Designing a nanobody against a structural head protein

The surface that this nanobody covers on its target, a structural head protein, spans several strands, their neighbouring loops and a helix near the end of the chain. It mixes hydrophobic side chains with lysines and exposed backbone groups.

Target sequence: MNSLAYKTTVVFGKTYRVTGNKAFISILDSRGNICFELNIAEKKACQPCNNFRRYCSGIGIAPGDLIKKILNSVN

Starting nanobody: QVQLVESGGGMVQPGGSLRLSCAASGFTFSDYIMSWVRRAPGKGPEWVSTILPSGSIKSYAESVEGRFTISRDNAKNTLYLQMNSLKPEDTALYYCAKIGLSDGGTVTEYWGQGTQVTVSS

The two are predicted to dock like this:
């Protein structure tokens, strides 16, 4: 779905795309891979993807903390 | 200690408009995703709209898209819902919701007491 609007942000030198479509809030990396997805209507979050978790481990941050920083940095 | 106080509800004729407000206190409002949820008589909760912390991304249920606009004023700790072209099926108790997210993937919601919107034909 290439027609969805998104906002980009840079956190710790990496670019993320954040989208909202219906009840979903999604964070994607610069290649379009889903890092994290939240379904507000069903009160359900996906687990952060393995690549995202590995990146967080490598820089010493909890995945939830990085997700929060990303969502708070989108203008 | 979290407080969410909705206001601005009332009775309106079909086609009318209302603006709901939600005054937030007891947390750092600008850090949180906020939503509006409604509950029509005899029905379960229905998600209406969501807004990101900065206000940069907004989303809407299909039933209200094009008619409702969510917004926030982070300096005033206030969430808004502008409702235009109201229909009888919009009659419901409207709640402001603070959306929390745990590292374990659990979505938590804190709701206010609600404000009644009645659209009478």
């Amino acid at each position: 779905m290439n027609s969805l609007a998104y906002k980009t942000t840079v956190v710790f030198g990496k670019t993320y795309r954040v989208t909202g479509n219906k009840a979903f809030i999604s964070i994607l990396d610069s290649r379009g891979n889903i890092c994290f997805e939240l379904n507000i209507a069903e009160k359900k979050a996906c687990q952060p993807c393995n690549n995202f978790r590995r990146y967080c481990s490598g820089i010493g941050i909890a995945p939830g903390d990085l997700i929060k920083k990303i969502l708070n940095s989108v203008n | 200690q979290v407080q969410l106080v909705e206001s601005g509800g009332g009775m309106v004729q079909p086609g009318g408009s209302l603006r709901l407000s939600c005054a937030a206190s007891g947390f750092t409002f600008s850090d949180y995703i906020m939503s509006w949820v409604r509950r029509a008589p005899g029905k379960g909760p229905e998600w209406v709209s969501t807004i990101l912390p900065s206000g940069s991304i907004k989303s809407y249920a299909e039933s209200v898209e094009g008619r409702f606009t969510i917004s926030r004023d982070n300096a005033k700790n206030t969430l808004y819902l502008q409702m235009n072209s109201l229909k009888p099926e919009d009659t419901a108790l409207y709640y402001c919701a603070k959306i929390g997210l745990s590292d374990g993937g659990t979505v938590t919601e804190y709701w206010g007491q609600g404000t009644q919107v009645t659209v009478s034909s």

All structures and effects on binding here are computed, so they are plausible estimates rather than measurements. Numbering is sequential along each chain and follows no antibody scheme. Every mutation is made in the binder, whose three binding loops are CDR1, CDR2 and CDR3, and is judged against the current lead, the best design so far.

Problem 1. What happens on changing leucine 52 to isoleucine in CDR2?

Solution. The mutation is predicted to be helpful and gives a new lead. Both side chains rest against target Ile25, so the differences lie elsewhere: binder Ser30 gains a backbone hydrogen bond to target Asn72, binder Tyr32 meets and hydrogen bonds to target Lys68, and binder Ser56 stops packing against target Val74. Branching closer to the backbone may adjust how the loops settle.

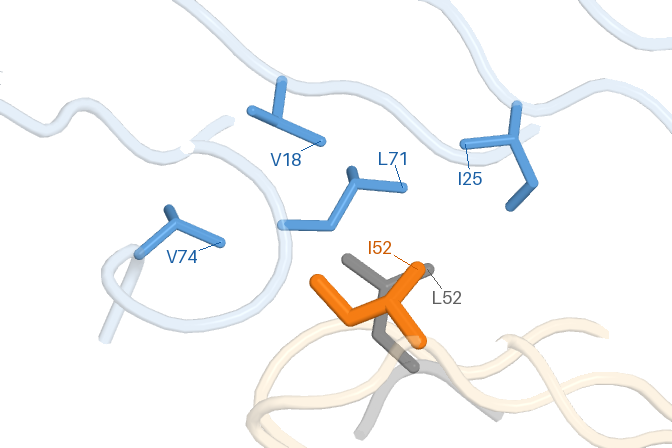
Leucine 52 to isoleucine, with the old side chain gray, the new one orange and target Val18, Ile25, Leu71 and Val74 blue. In every panel, a dashed line is a polar contact in that particular model; only those that persist from model to model count as bonds in the text.

Problem 2. How does CDR3 respond to leucine 101 to arginine together with glutamate 109 to arginine?

Solution. This pair is predicted to be very harmful. In the current lead, Leu101 lies against target Phe36 and Leu38, and Glu109 forms a salt bridge with target Lys43. The variant cannot be placed reliably. Charge on a hydrophobic patch and repulsion from the lysine are both plausible causes, which this trial cannot separate.

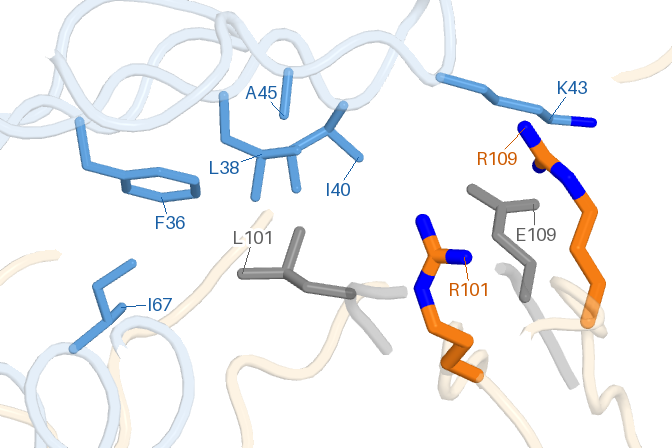
Leucine 101 to arginine and glutamate 109 to arginine, overlaid on the earlier pose near target Phe36, Leu38 and Lys43.

Problem 3. What follows from changing serine 56 to aspartate in CDR2?

Solution. It is predicted to be harmful. Ser56 touches target Lys7 and Asn75 and hydrogen bonds to the backbone of target Val74, while the variant's binding arrangement is uncertain. Although an acid looks attractive beside a lysine, aspartate probably cannot replace the serine hydroxyl as a hydrogen bond donor.

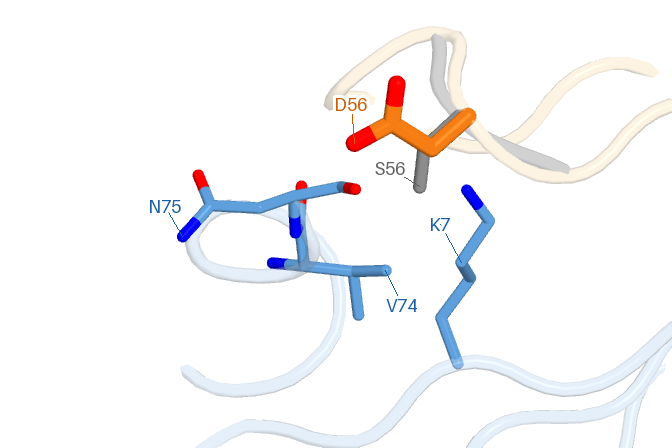
Serine 56 to aspartate, beside target Lys7, Val74 and Asn75.

Problem 4. How does isoleucine 52 to threonine fare in CDR2?

Solution. The change is predicted to be harmful, so isoleucine stays. No dependable complex emerges. Threonine keeps the branching but is smaller and more polar, which probably suits the hydrophobic surface around target Ile25 less well.

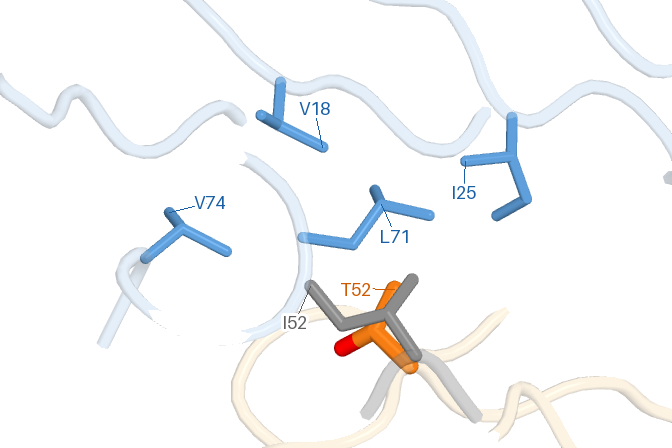
Isoleucine 52 to threonine, near target Val18, Ile25, Leu71 and Val74.

Problem 5. Tyrosine 32 to phenylalanine removes a hydroxyl from CDR1. What is the effect?

Solution. It is predicted to be harmless, but offers no gain and is not kept. The ring loses both its hydrogen bond and its packing with target Lys68, while binder Asp31 comes against that lysine. The tyrosine contact therefore appears dispensable.

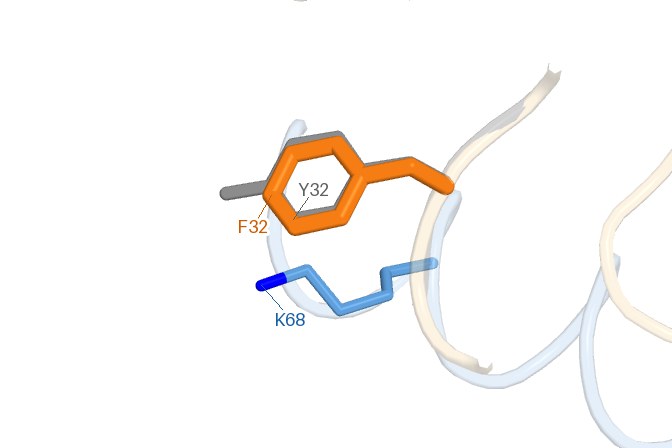
Tyrosine 32 to phenylalanine, with target Lys68.

Problem 6. What does shortening glutamate 109 to aspartate do in CDR3?

Solution. Predicted binding is about the same, and the current lead stands. Either acid touches target Lys43 and forms the salt bridge, suggesting that length is negotiable here when the negative charge remains.

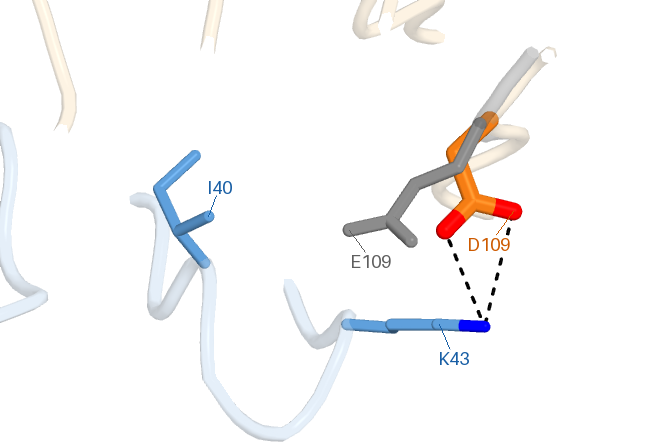
Glutamate 109 to aspartate, near target Ile40 and Lys43.

Problem 7. What comes of pairing serine 35 to methionine in CDR1 with serine 54 to asparagine in CDR2?

Solution. Together they are predicted to be harmful. Met35 presses against target Ile40, which serine only grazed. Asn54 retains a hydrogen bond to the backbone of target Val74 but trades those to target Leu71 for one to Asn72. Meanwhile binder Ile99 leaves target Ile40, and binder Val107 leaves target Lys43 and Lys44. Methionine may crowd CDR3, though either mutation could be responsible.

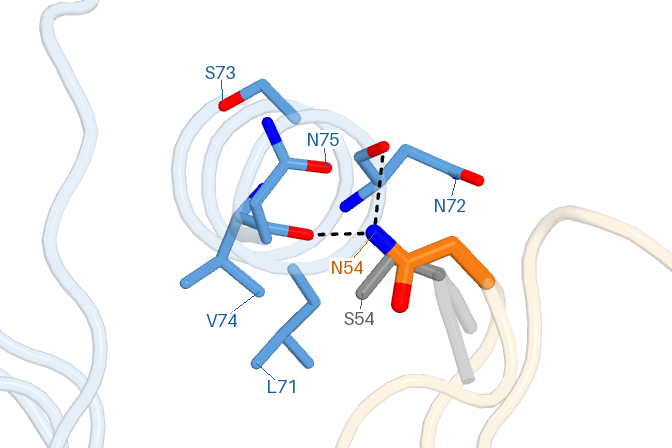
Serine 54 to asparagine, beside target Leu71, Asn72 and Val74.

Problem 8. How does the design respond to isoleucine 33 to methionine in CDR1?

Solution. This mutation is predicted to be harmful. Methionine keeps the contact with target Leu71 and also reaches target Ile25 and Leu38. However, binder Ile99 loses target Ile40, and binder Asp31 replaces Tyr32 against target Lys68. The longer, more flexible chain may disturb its neighbours, but the contacts give no clear cause.

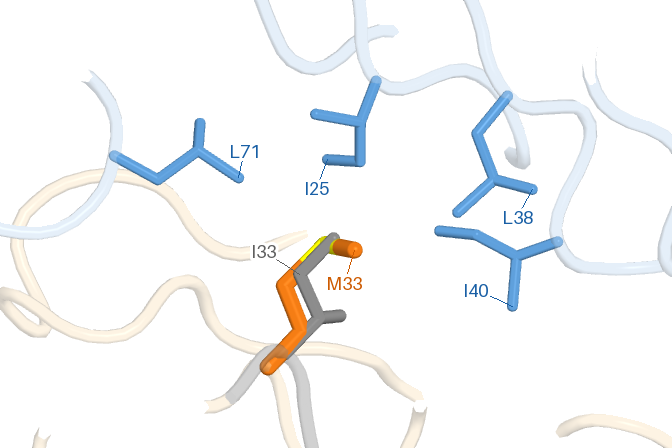
Isoleucine 33 to methionine, among target Ile25, Leu38, Ile40 and Leu71.

Problem 9. What happens with isoleucine 57 to proline in CDR2?

Solution. Proline is predicted to be very harmful. Ile57 lies across target Lys7, Val18 and Thr19, whereas the variant has no trustworthy placement. Proline offers less reach and restricts the backbone, so both packing and loop shape may suffer.

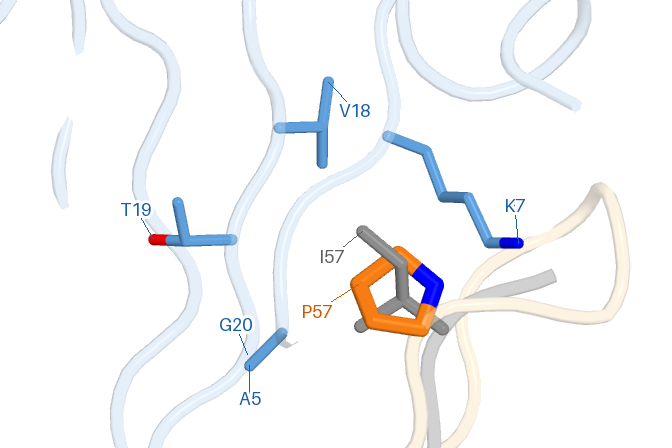
Isoleucine 57 to proline, near target Lys7, Val18 and Thr19.

Problem 10. What about isoleucine 57 to leucine in CDR2, combined with leucine 101 to glutamine in CDR3?

Solution. The combination is predicted to be harmful. Leu57 keeps target Val18 and Thr19 but exchanges Lys7 for Gly20, and Gln101 keeps target Phe36 but loses Leu38. Binder Ile52 gains target Val74, yet binder Ser56 and Val107 lose their contacts with target lysines. Altered shape at 57, added polarity at 101, or both may loosen the fit.

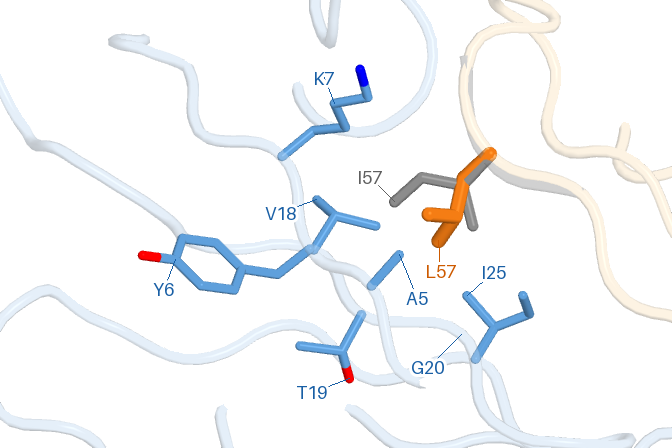
Isoleucine 57 to leucine, beside target Lys7, Val18, Thr19 and Gly20.

Problem 11. What does threonine 106 to isoleucine do in CDR3?

Solution. It is predicted to be harmless and leaves the current lead in place. Neither residue makes lasting contact with the target, so the extra hydrophobic surface presumably has nothing to rest against.

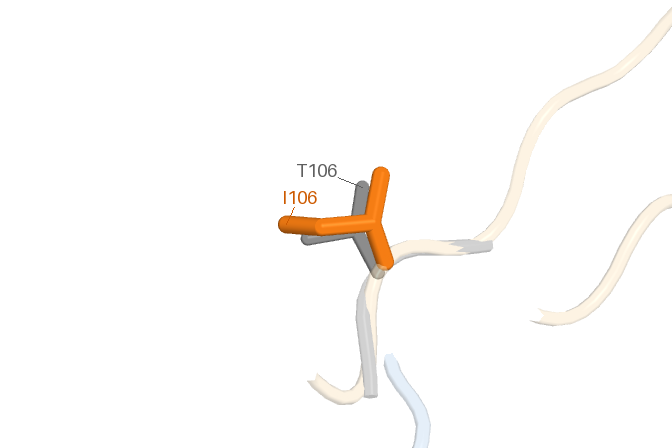
Threonine 106 to isoleucine, with no target residue close enough to draw.

Problem 12. How does aspartate 31 to threonine in CDR1 fare alongside serine 56 to aspartate in CDR2?

Solution. The pair is predicted to be harmful. Thr31 settles against target Asn72, which Asp31 only brushed. Asp56 still touches target Lys7 and Asn75 but lacks the hydrogen bond to target Val74, consistent with the explanation in trial 3. Binder Ile52 and Ile57 gain some packing, but binder Ser30 and Tyr32 lose their hydrogen bonds, and binder Asp103 approaches the like-charged target Asp65.

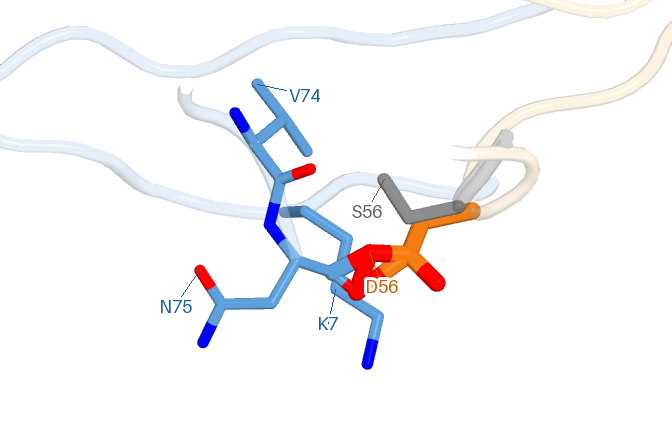
Serine 56 to aspartate in the double mutant, with target Lys7, Val74 and Asn75.

Problem 13. What is the result of changing proline 53 to leucine in CDR2?

Solution. Leucine is predicted to be harmful here. Both residues sit against target Leu71 and Asn72, but binder Ser30 loses its hydrogen bond to target Asn72 and binder Tyr32 parts from target Lys68. Proline's rigidity may help position the loops.

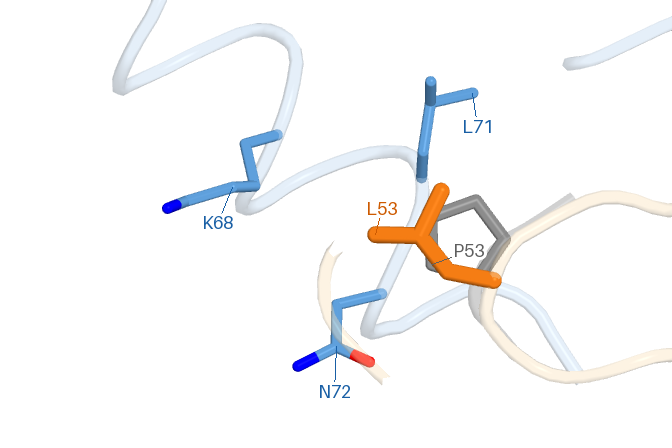
Proline 53 to leucine, near target Lys68, Leu71 and Asn72.

Problem 14. Serine 30 to aspartate adds a charge to CDR1. What follows?

Solution. The mutation is predicted to be harmless and is not carried forward. The hydrogen bond to target Asn72 persists, as is reasonable for a bond made through the binder's backbone.

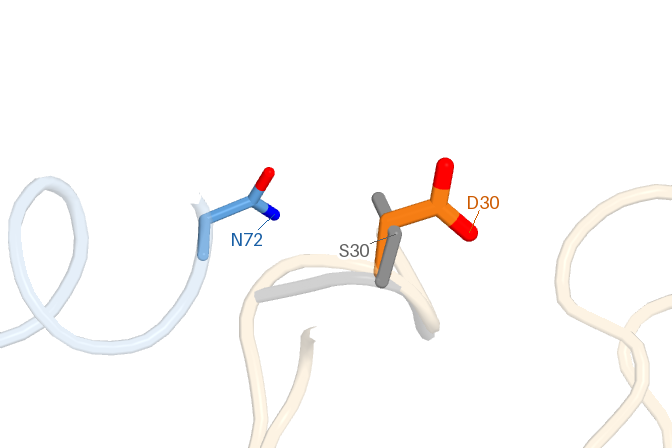
Serine 30 to aspartate, beside target Asn72.

Problem 15. How does CDR3 take glycine 104 to serine?

Solution. The predicted effect is neutral, and glycine stays. Its backbone hydrogen bond to target Gln47 gives way to a glancing contact, and binder Ile99 loses target Ile40. Neither interaction seems decisive.

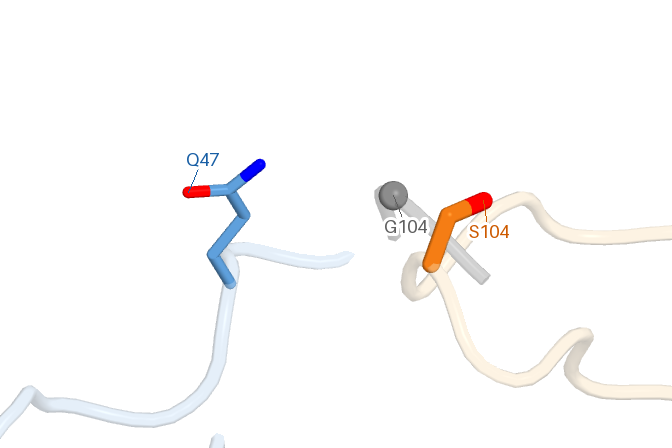
Glycine 104 to serine, with target Gln47.

Problem 16. What happens on changing isoleucine 57 to glycine in CDR2?

Solution. This is predicted to be very harmful, and no convincing complex forms in the model. Glycine removes the side chain that covered target Lys7, Val18 and Thr19. Since flexible glycine and rigid proline both fare badly, lost packing is a likely shared cause.

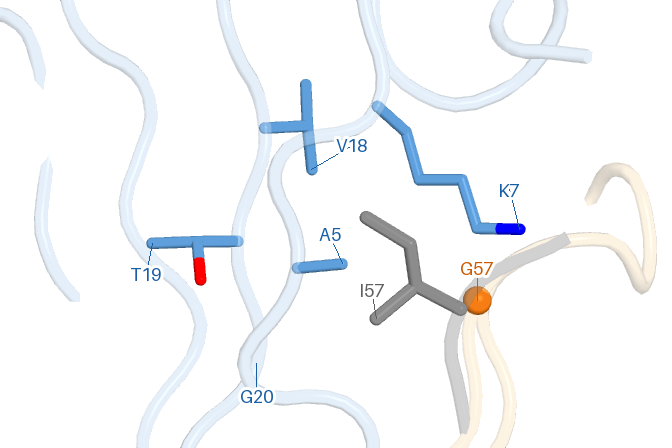
Isoleucine 57 to glycine, near target Lys7, Val18 and Thr19.

Problem 17. What does glycine 105 to leucine do in CDR3?

Solution. It is predicted to be helpful, and the variant becomes the current lead. Glycine only skimmed target Ala45 and Gln47, whereas leucine lies against target Phe36. Binder Leu101 also gains target Ile67, and binder Val107 gains target Ala45, while binder Asp31 replaces Tyr32 at target Lys68. The benefit probably comes from covering more hydrophobic surface.

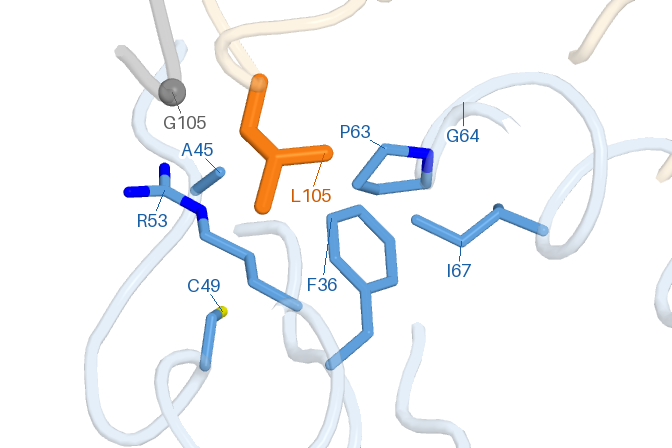
Glycine 105 to leucine, near target Phe36, Ala45 and Ile67.

Problem 18. What comes of aspartate 31 to histidine in CDR1 together with threonine 50 to tryptophan in CDR2?

Solution. The pair is predicted to be helpful, and both mutations are kept. Trp50 retains threonine's contacts with target Ile25 and Ile40, adds target Gly20, Ala23 and Phe24, and hydrogen bonds to the backbone of target Lys22. His31 rests against target Asn72, giving up aspartate's hydrogen bond there and its contact with target Lys68. The neighbours rearrange: binder Ile33 moves from target Leu71 to Ile25, binder Ile52 moves from target Ile25 to Val74, binder Pro53 leaves target Leu71, and binder Ser54 gains target Asn75. Tryptophan's broad ring and NH donor plausibly suit this mix of hydrophobic surface and exposed backbone, but neither mutation is tested alone.

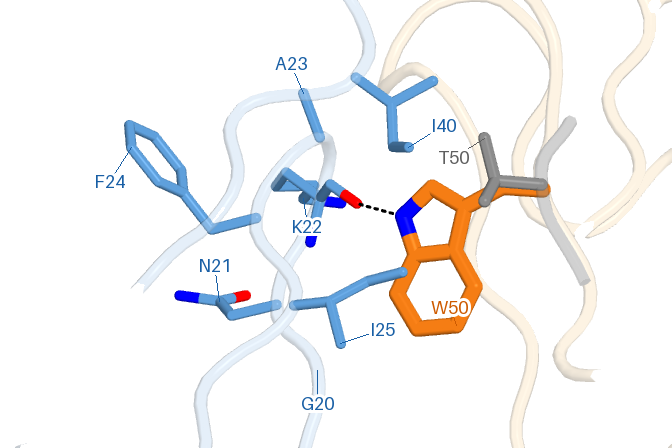
Threonine 50 to tryptophan, among target Gly20, Lys22, Ala23, Phe24, Ile25 and Ile40.

The best design overall carries leucine 52 to isoleucine, glycine 105 to leucine, aspartate 31 to histidine and threonine 50 to tryptophan. It is predicted to be far better than the start, and its interface is modelled with confidence.

Final nanobody: QVQLVESGGGMVQPGGSLRLSCAASGFTFSHYIMSWVRRAPGKGPEWVSWIIPSGSIKSYAESVEGRFTISRDNAKNTLYLQMNSLKPEDTALYYCAKIGLSDGLTVTEYWGQGTQVTVSS

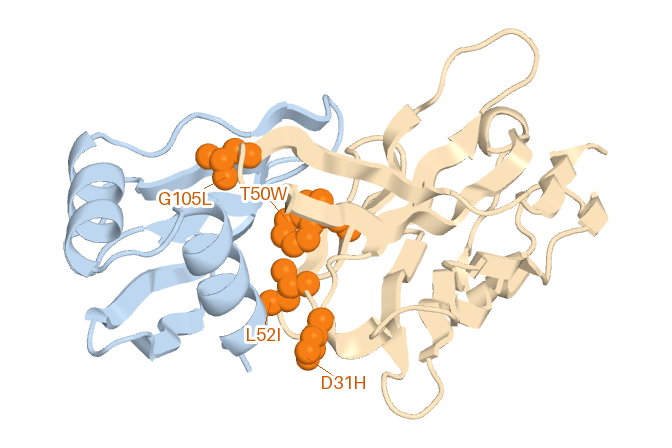
The whole final complex, with the target pale blue, the binder pale orange and the side chains that differ from the start as orange spheres.

Against this target, the predictions favor well-fitted hydrophobic side chains in CDR2 and CDR3. In CDR2, Trp50 covers the area around target Ile25 and Ile40, isoleucine is preferred to leucine or threonine at 52, and Ile57 lies against target Lys7 and Val18. In CDR3, Leu101 and Leu105 share target Phe36, with Leu105 also reaching target Pro48 and Ile67 in the final model, and Val107 covers target Leu38. Binder framework Trp47, never varied, adds packing around target Ala23.

The favored design also keeps small polar groups where the target exposes backbone, namely binder Ser54, Ser56 and Ser59, and acids opposite lysines. Either glutamate or aspartate serves at binder position 109 against target Lys43, and the untested binder Glu65 pairs with target Lys22. Binder positions 30, 32, 104 and 106 tolerate the mutations tried without gaining from them.

The predictions disfavor proline or glycine at binder position 57, aspartate at 56, leucine in place of Pro53, and the arginine pair at 101 and 109. Bulk alone is not enough, as methionine at 33 shows. Added size appears to pay where it reaches uncovered hydrophobic surface and the neighbouring residues can accommodate it.